User: How does this starting minibinder sit on its target, a DUF177 domain-containing protein from a Chlamydiota bacterium?

Target: MSSEQVLIDLRNLEGGEQCTLKGVLPPASLALDPSETKQFSVIDYKLEVQKVGESLLVRADIRGEQKNPCRICNKMLVSLIEVFQASEVMPLDDIKGYKVDLTTLIRNLFLVEAFDIVECNSGSCIERNEVENFLKRKRLSSSPFDSLT

Starting binder: SEARKLRRYLRRILRRLDRRSGEPGFEDLYEKNEEFRKIFEKYIEKYINKKSSLRSAVEEFLEEAEKIIGGFSIEALEMIALIFIKLYRIFRN

Predicted structure:
Amino acid sequence: MSSEQVLIDLRNLEGGEQCTLKGVLPPASLALDPSETKQFSVIDYKLEVQKVGESLLVRADIRGEQKNPCRICNKMLVSLIEVFQASEVMPLDDIKGYKVDLTTLIRNLFLVEAFDIVECNSGSCIERNEVENFLKRKRLSSSPFDSLT
Amino acid sequence: SEARKLRRYLRRILRRLDRRSGEPGFEDLYEKNEEFRKIFEKYIEKYINKKSSLRSAVEEFLEEAEKIIGGFSIEALEMIALIFIKLYRIFRN
Repeated sequence: MSSEQVLIDLRNLEGGEQCTLKGVLPPASLALDPSETKQFSVIDYKLEVQKVGESLLVRADIRGEQKNPCRICNKMLVSLIEVFQASEVMPLDDIKGYKVDLTTLIRNLFLVEAFDIVECNSGSCIERNEVENFLKRKRLSSSPFDSLT
Repeated sequence: SEARKLRRYLRRILRRLDRRSGEPGFEDLYEKNEEFRKIFEKYIEKYINKKSSLRSAVEEFLEEAEKIIGGFSIEALEMIALIFIKLYRIFRN
């Protein structure tokens, strides 16, 4: 696995200038189990970074795709993951030197928008009523705990 | 701090789920009700720190939170479980 990093040099931010970082991260950058990692495409990012006092102000646009099966019928679905203009303030108190790694920030913002459960037909899977009638005959409705382990 | 980081990502997750679900705003409830906020953070922290199973954390959360806001719909239960799982993915590293 590549240990790609998204680095910014603080010396490029002196004088209050805004710096733009663009690039692509592999799905391994999400630091998930391999079975989860293969759900994801490469991750496109654009960061606008400026230094304000002892903090970085980061504005992020992040994009990727994720494959998940429909929770009802198991048809594989491709979902677009988008982070639009997310703003973060990153304190610089513990940073040594002049380079800051923004990879984990990208990862965390992306994972907030990722999908854990999806359903085809925009949430109205054609097979839903048939499956729900079958499950009612068994007793309790499906629990998210039963499908999330 | 880790607590501030947890609150920040929890707010983002709540906002995302409110956009998707059409349920009354969990983000708004979290922001306006301190008692609900403290209960939520308590059980999320237990789960993330591996001091509780997911099922136990959600069940105990629901018991305590129900006293504040009444019963939960099945959709709300699913959303709460998804919040815990999402935070675990983010913080398990």

Expert: It uses three helices. On helix 1, Tyr9, Arg12 and Ile13 gather around the target's Val112, while arginines pair with the target's Glu88 and Glu113. Helix 4 rests against the target's Phe145. Helix 5 runs alongside, with Glu78 meeting the target's Arg71, and Lys86 and Arg89 its Asp116. All structures and binding effects here are computed estimates that only experiments could confirm.

User: What does Tyr9His do to the binder?

Expert: It is predicted to impair binding severely. Tyr9 lies against the target's Asn108 and Val112, and with histidine there is no reliable bound arrangement. The smaller, more polar ring probably covers that patch less well. The starting design remains the incumbent, the best so far, on which each trial builds.

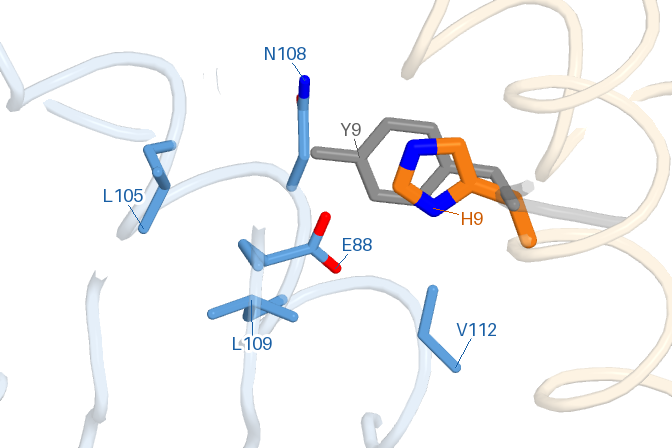
Tyr9His near the target's Asn108 and Val112, with the old side chain gray, the new one orange and target residues blue. These views use one predicted model apiece and draw its polar contacts as dashes; the text counts only contacts that most of the models share.

User: And Arg16Ser, further along helix 1?

Expert: Computed binding goes up, and the change is kept. Arg16 forms a salt bridge with the target's Glu113 and hydrogen bonds to the nearby backbone. Serine simply hydrogen-bonds to Glu113, while the binder's Arg20 gains packing and a backbone hydrogen bond there. A small polar residue may give its neighbor room to reach in.

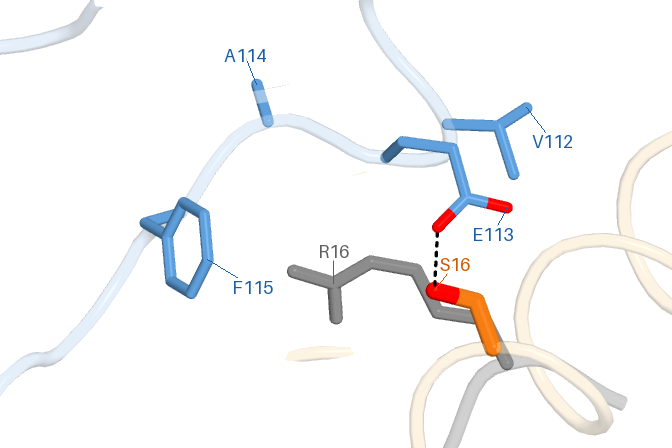
Arg16Ser beside the target's Val112, Glu113, Ala114 and Phe115.

User: How about Ser16Asp/Leu62Ile/Leu82Val?

Expert: This is a poorer predicted binder than the incumbent. Aspartate replaces serine's hydrogen bond with a negative charge close to the target's Glu113. Ile62 picks up the target's Phe145, and Val82 keeps leucine's contacts with its Asp116 and Ile117. Repulsion is the likeliest cause, though the trial does not isolate it.

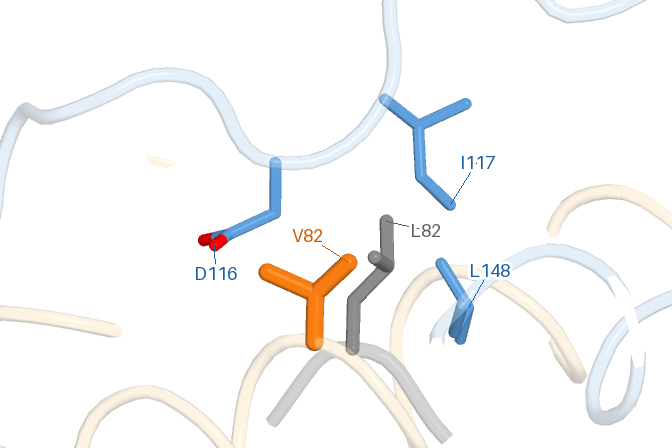
Leu82Val with the target's Asp116, Ile117 and Leu148.

User: What happens with Leu82Met/Lys86His?

Expert: The modelled interaction gets weaker. Lys86 pairs with the target's Asp116 and hydrogen-bonds to the backbone of Leu111, Val112 and Ala114, where a target helix ends. Histidine packs nearby but retains only the Ala114 bond. Met82 trades the target's Asp116 for Phe115, and the binder shifts. Lysine's reach and charge probably suit that helix end, although methionine may share the blame.

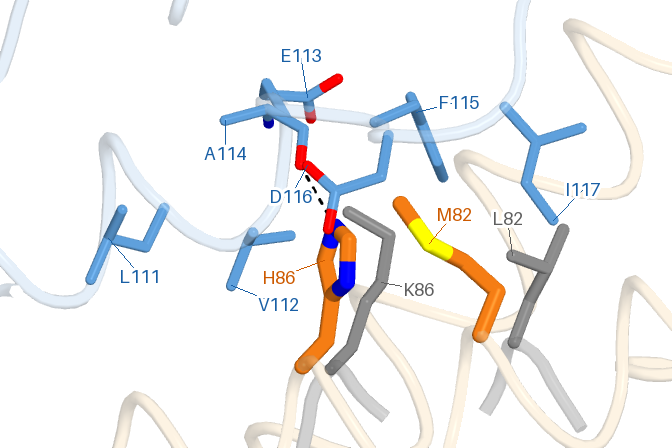
Lys86His and Leu82Met beside the target stretch from Leu111 to Ile117.

User: What about Ile85Val/Arg92Asn?

Expert: The pair is predicted to improve binding and joins the incumbent. Position 85 only grazes the target with either side chain. Asn92 gives up arginine's salt bridges to the target's Asp33 and Glu36, and finds no lasting partner. The contacts do not explain the gain, but those bridges appear dispensable.

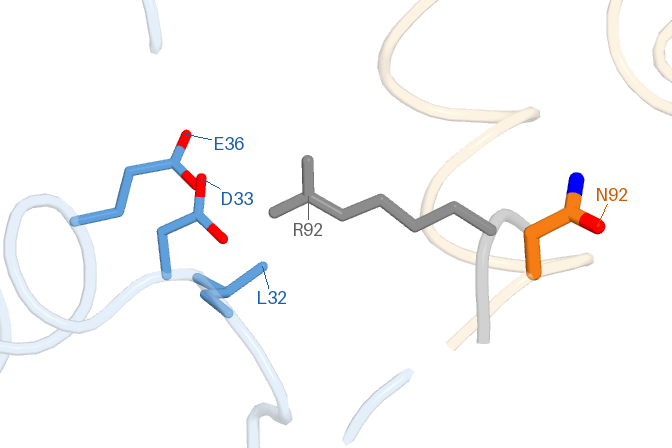
Arg92Asn near the target's Leu32, Asp33 and Glu36.

User: How does Lys5Asn/Glu78Asp/Ile90Ala fare?

Expert: Computed binding drops sharply, leaving no trustworthy placement. In the incumbent, Lys5 brushes the target's Asn108, Ile90 packs against it, and Glu78 pairs with the target's Arg71 while touching Pro144. Aspartate may be too short for that pairing, or alanine too small to pack, but the effects cannot be separated.

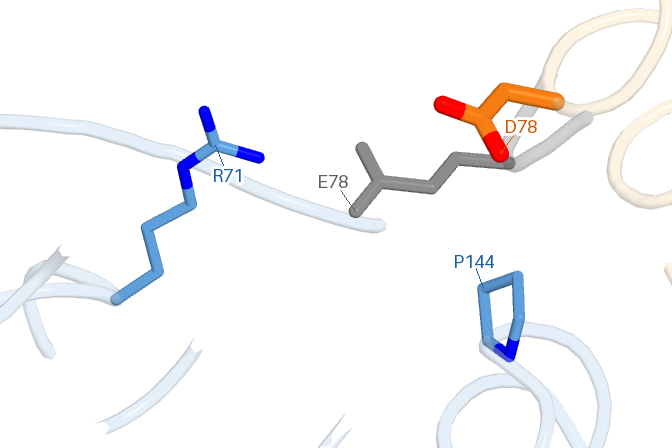
Glu78Asp with the target's Arg71 and Pro144.

User: And Leu82Met/Ile90Asp?

Expert: These are predicted to be very harmful, again with no dependable bound structure. Leu82 normally contacts the target's Asp116, Ile117 and Leu148. Met82 allowed a bound arrangement earlier, so suspicion falls on Asp90, which puts a charge where isoleucine packs against the target's Asn108. That remains an inference.

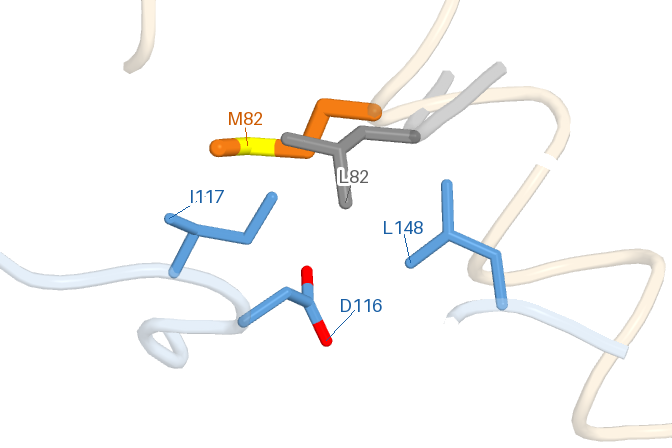
Leu82Met near the target's Asp116, Ile117 and Leu148, with the variant laid onto the earlier design's pose.

User: What comes of Arg12Gly/Val85Ala?

Expert: The modelled interaction gets much weaker. Arg12 pairs with the target's Glu88, hydrogen-bonds to the Ser87 backbone, and lays its long stem over Leu109 and Val112. Glycine leaves only a faint touch on Val112 and may also loosen the helix. Ala85 loses just a marginal contact with the target's Leu148, so the arginine is probably the greater loss.

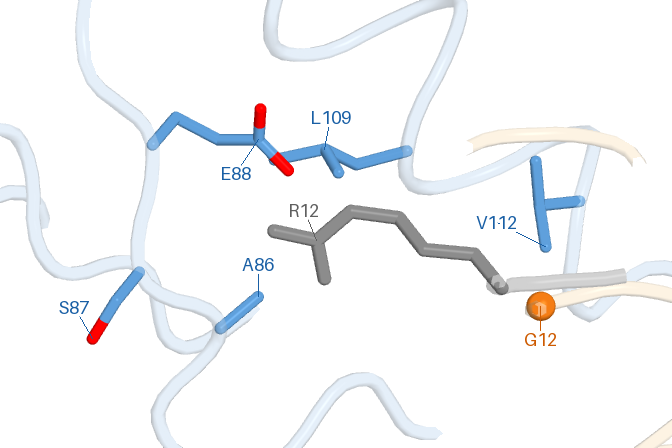
Arg12Gly facing the target's Ser87, Glu88, Leu109 and Val112.

User: What about Tyr9Lys/Arg12Thr?

Expert: It is a far poorer predicted binder, and no convincing complex emerges. Both original side chains cover the target's Val112. Lysine lacks tyrosine's flat ring, and threonine has neither the charge nor the length to pair with the target's Glu88. Either could account for the result.

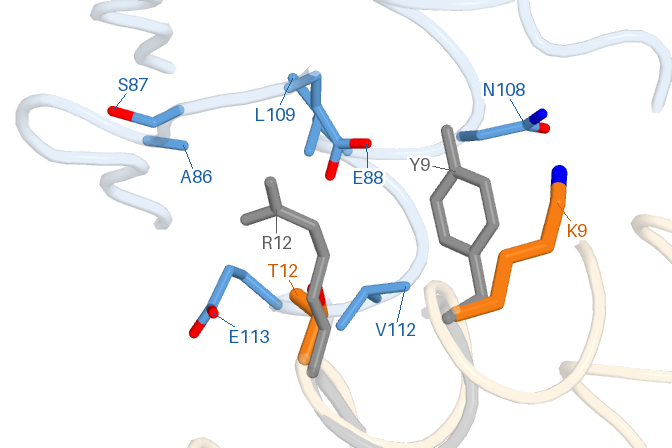
Arg12Thr and Tyr9Lys near the target's Glu88, Asn108, Leu109 and Val112.

User: How does Lys5Glu/Tyr9Leu compare?

Expert: Computed binding goes down. Position 5 still only skims the target's Asn108. Leu9 makes glancing contact with Asn108 and Val112, where tyrosine packs properly, and the binder's Arg12 also comes off Val112. Hydrophobicity alone seems insufficient at position 9, though the charge reversal at 5 could contribute.

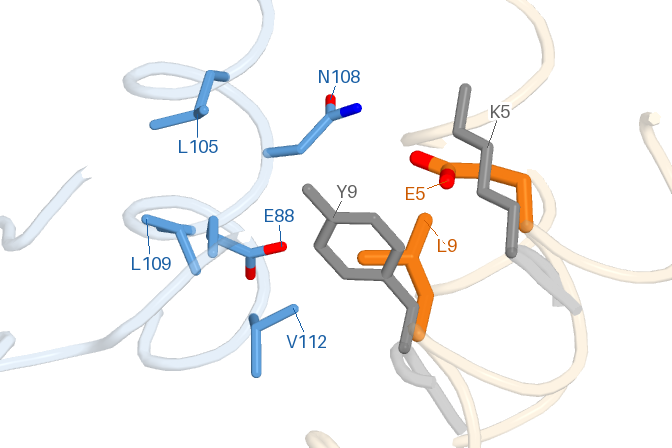
Tyr9Leu and Lys5Glu with the target's Leu105, Asn108 and Val112.

User: What does Ala81Gly do on its own?

Expert: It is predicted to be harmless, leaving binding about the same. Alanine's methyl group touches the target's Phe145, while glycine makes no steady contact, so that touch seems to matter little. The incumbent stays as it is.

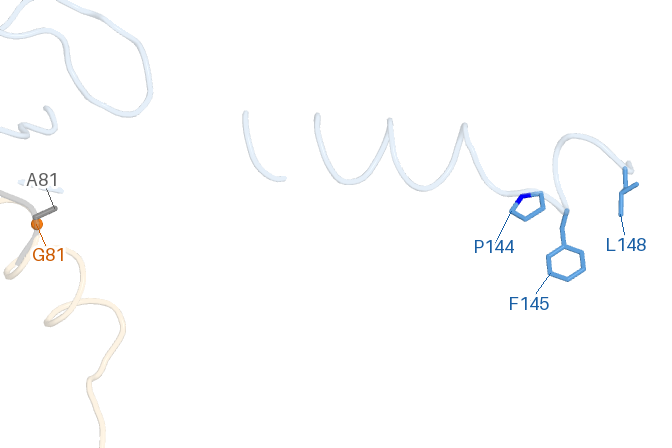
Ala81Gly beside the target's Pro144, Phe145 and Leu148.

User: And Tyr9Thr/Arg89Asn?

Expert: Together they are predicted to impair binding greatly. Thr9 loses tyrosine's hold on the target's Asn108 and Val112. Asn89 touches the target's Leu32 and keeps its backbone hydrogen bond to Arg107, but the salt bridges to Glu36 and Asp116 disappear. Both losses plausibly matter, and a few new contacts elsewhere do not compensate.

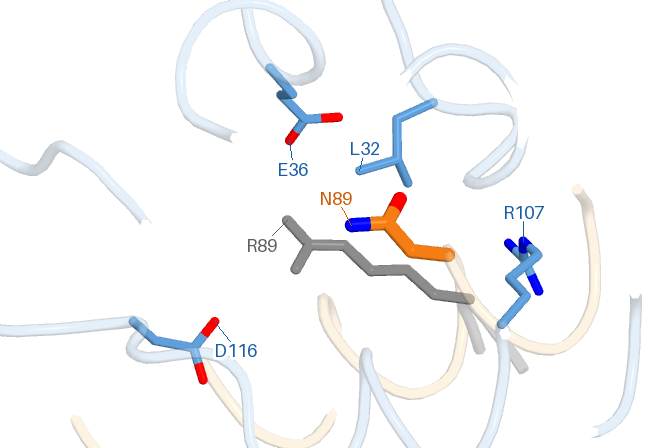
Arg89Asn among the target's Leu32, Glu36, Arg107 and Asp116.

User: What happens with Ile74Trp/Leu77Met?

Expert: The modelled interaction gets stronger, and both changes are carried forward. Ile74 has no steady partner, whereas tryptophan lies against the target's Arg139 and Pro144. Met77 packs onto that proline, which leucine hardly reaches, and the binder's Glu75 gains a salt bridge with Arg139. A broad ring and a flexible side chain seem to extend the interface together.

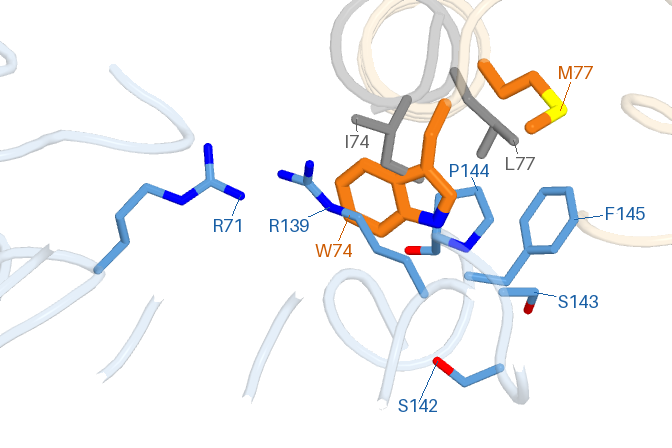
Ile74Trp and Leu77Met by the target's Arg139, Ser143 and Pro144.

User: How about Arg20Lys/Val58Ala/Ala81Gly?

Expert: This is a better predicted binder and becomes the incumbent. Lys20 preserves arginine's salt bridge and backbone hydrogen bond to the target's Glu113, plus its packing on Phe115. Ala58 still meets the target's Phe145, while Gly81 only brushes it. The binder's Leu62 now reaches Phe145, Leu54 moves from it to Leu148, and Arg55 pairs with Asp146. Smaller side chains may let this target loop settle differently, but Ala81Gly alone was neutral earlier, and no single change can take the credit.

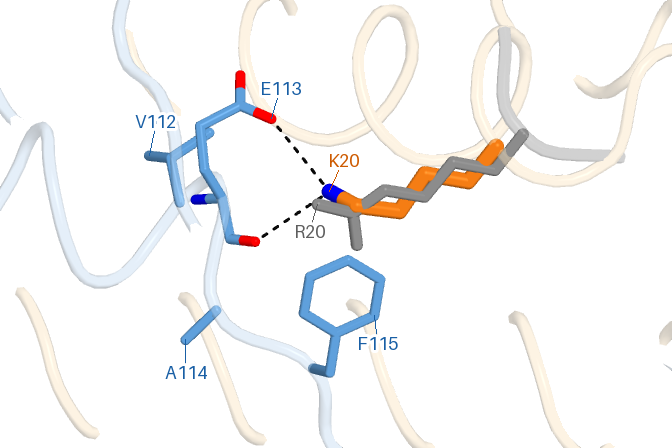
Arg20Lys beside the target's Glu113, Ala114 and Phe115.

User: What does Glu78His/Val85Leu do?

Expert: Computed binding falls steeply. His78 packs against the target's Ile117 and Pro144 but loses glutamate's salt bridge to Arg71. Leu85, like valine, scarcely touches the target's Leu148. The missing charge pair is the more likely explanation.

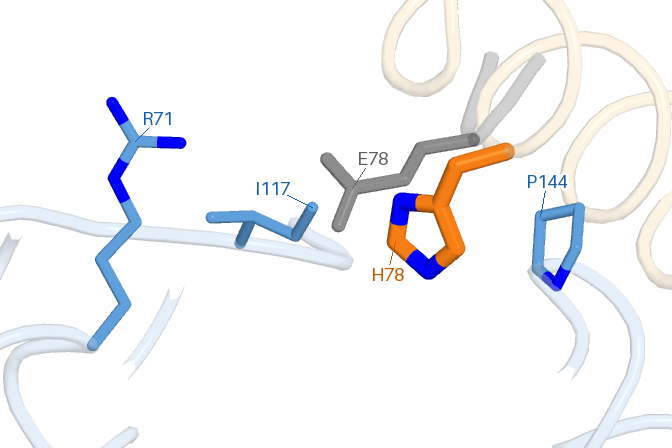
Glu78His with the target's Arg71, Ile117 and Pro144.

User: And Ala58Val/Met77Trp/Glu78Gln?

Expert: The combination is predicted to be very harmful. Val58 still contacts the target's Phe145, and Trp77 adds Phe145 to methionine's contact with Pro144. Gln78 touches the target's Ile117 and hydrogen-bonds to Arg71, but cannot form a salt bridge. This fits a need for glutamate, though extra bulk around Phe145 may also hurt.

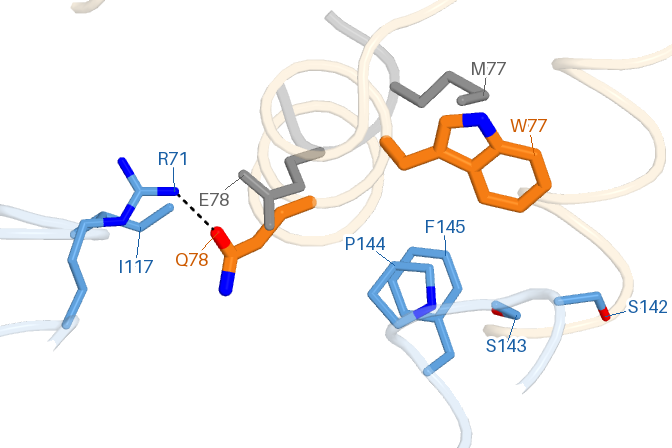
Glu78Gln and Met77Trp near the target's Arg71, Ile117, Pro144 and Phe145.

User: Which design comes out best overall?

Expert: The one carrying Arg16Ser/Arg20Lys/Val58Ala/Ile74Trp/Leu77Met/Ala81Gly/Ile85Val/Arg92Asn. It is a far better predicted binder than the start, with a confidently modelled interface.

Final binder: SEARKLRRYLRRILRSLDRKSGEPGFEDLYEKNEEFRKIFEKYIEKYINKKSSLRSAAEEFLEEAEKIIGGFSWEAMEMIGLIFVKLYRIFNN

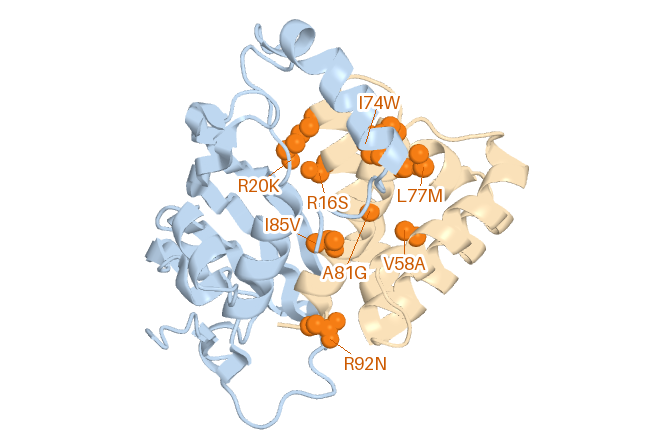
The whole final complex, with the target pale blue, the binder pale orange and side chains that differ from the start as orange spheres.

User: So what does this target want from a binder?

Expert: On helix 1, the predictions favor tyrosine at 9 to cover the target's Asn108 and Val112, and arginine at 12 to combine packing with a salt bridge to Glu88. Near the target's Glu113, they favor a small, neutral hydrogen-bonding residue at 16 and a positive one at 20.

On helix 5, they favor glutamate at 78 for the target's Arg71, lysine at 86 and arginine at 89 for its Asp116 and nearby groups, and hydrophobic residues at 82 and 90. Around the target's Pro144 and Phe145, the preferred combination is tryptophan at 74, methionine at 77 and small residues at 58 and 81.

They argue against replacing Tyr9, shortening Arg12, shortening or neutralizing Glu78, and putting aspartate at 16 or 90. Only Tyr9His, Arg16Ser and Ala81Gly are tested alone, so the other preferences are inferred from grouped changes and their contacts.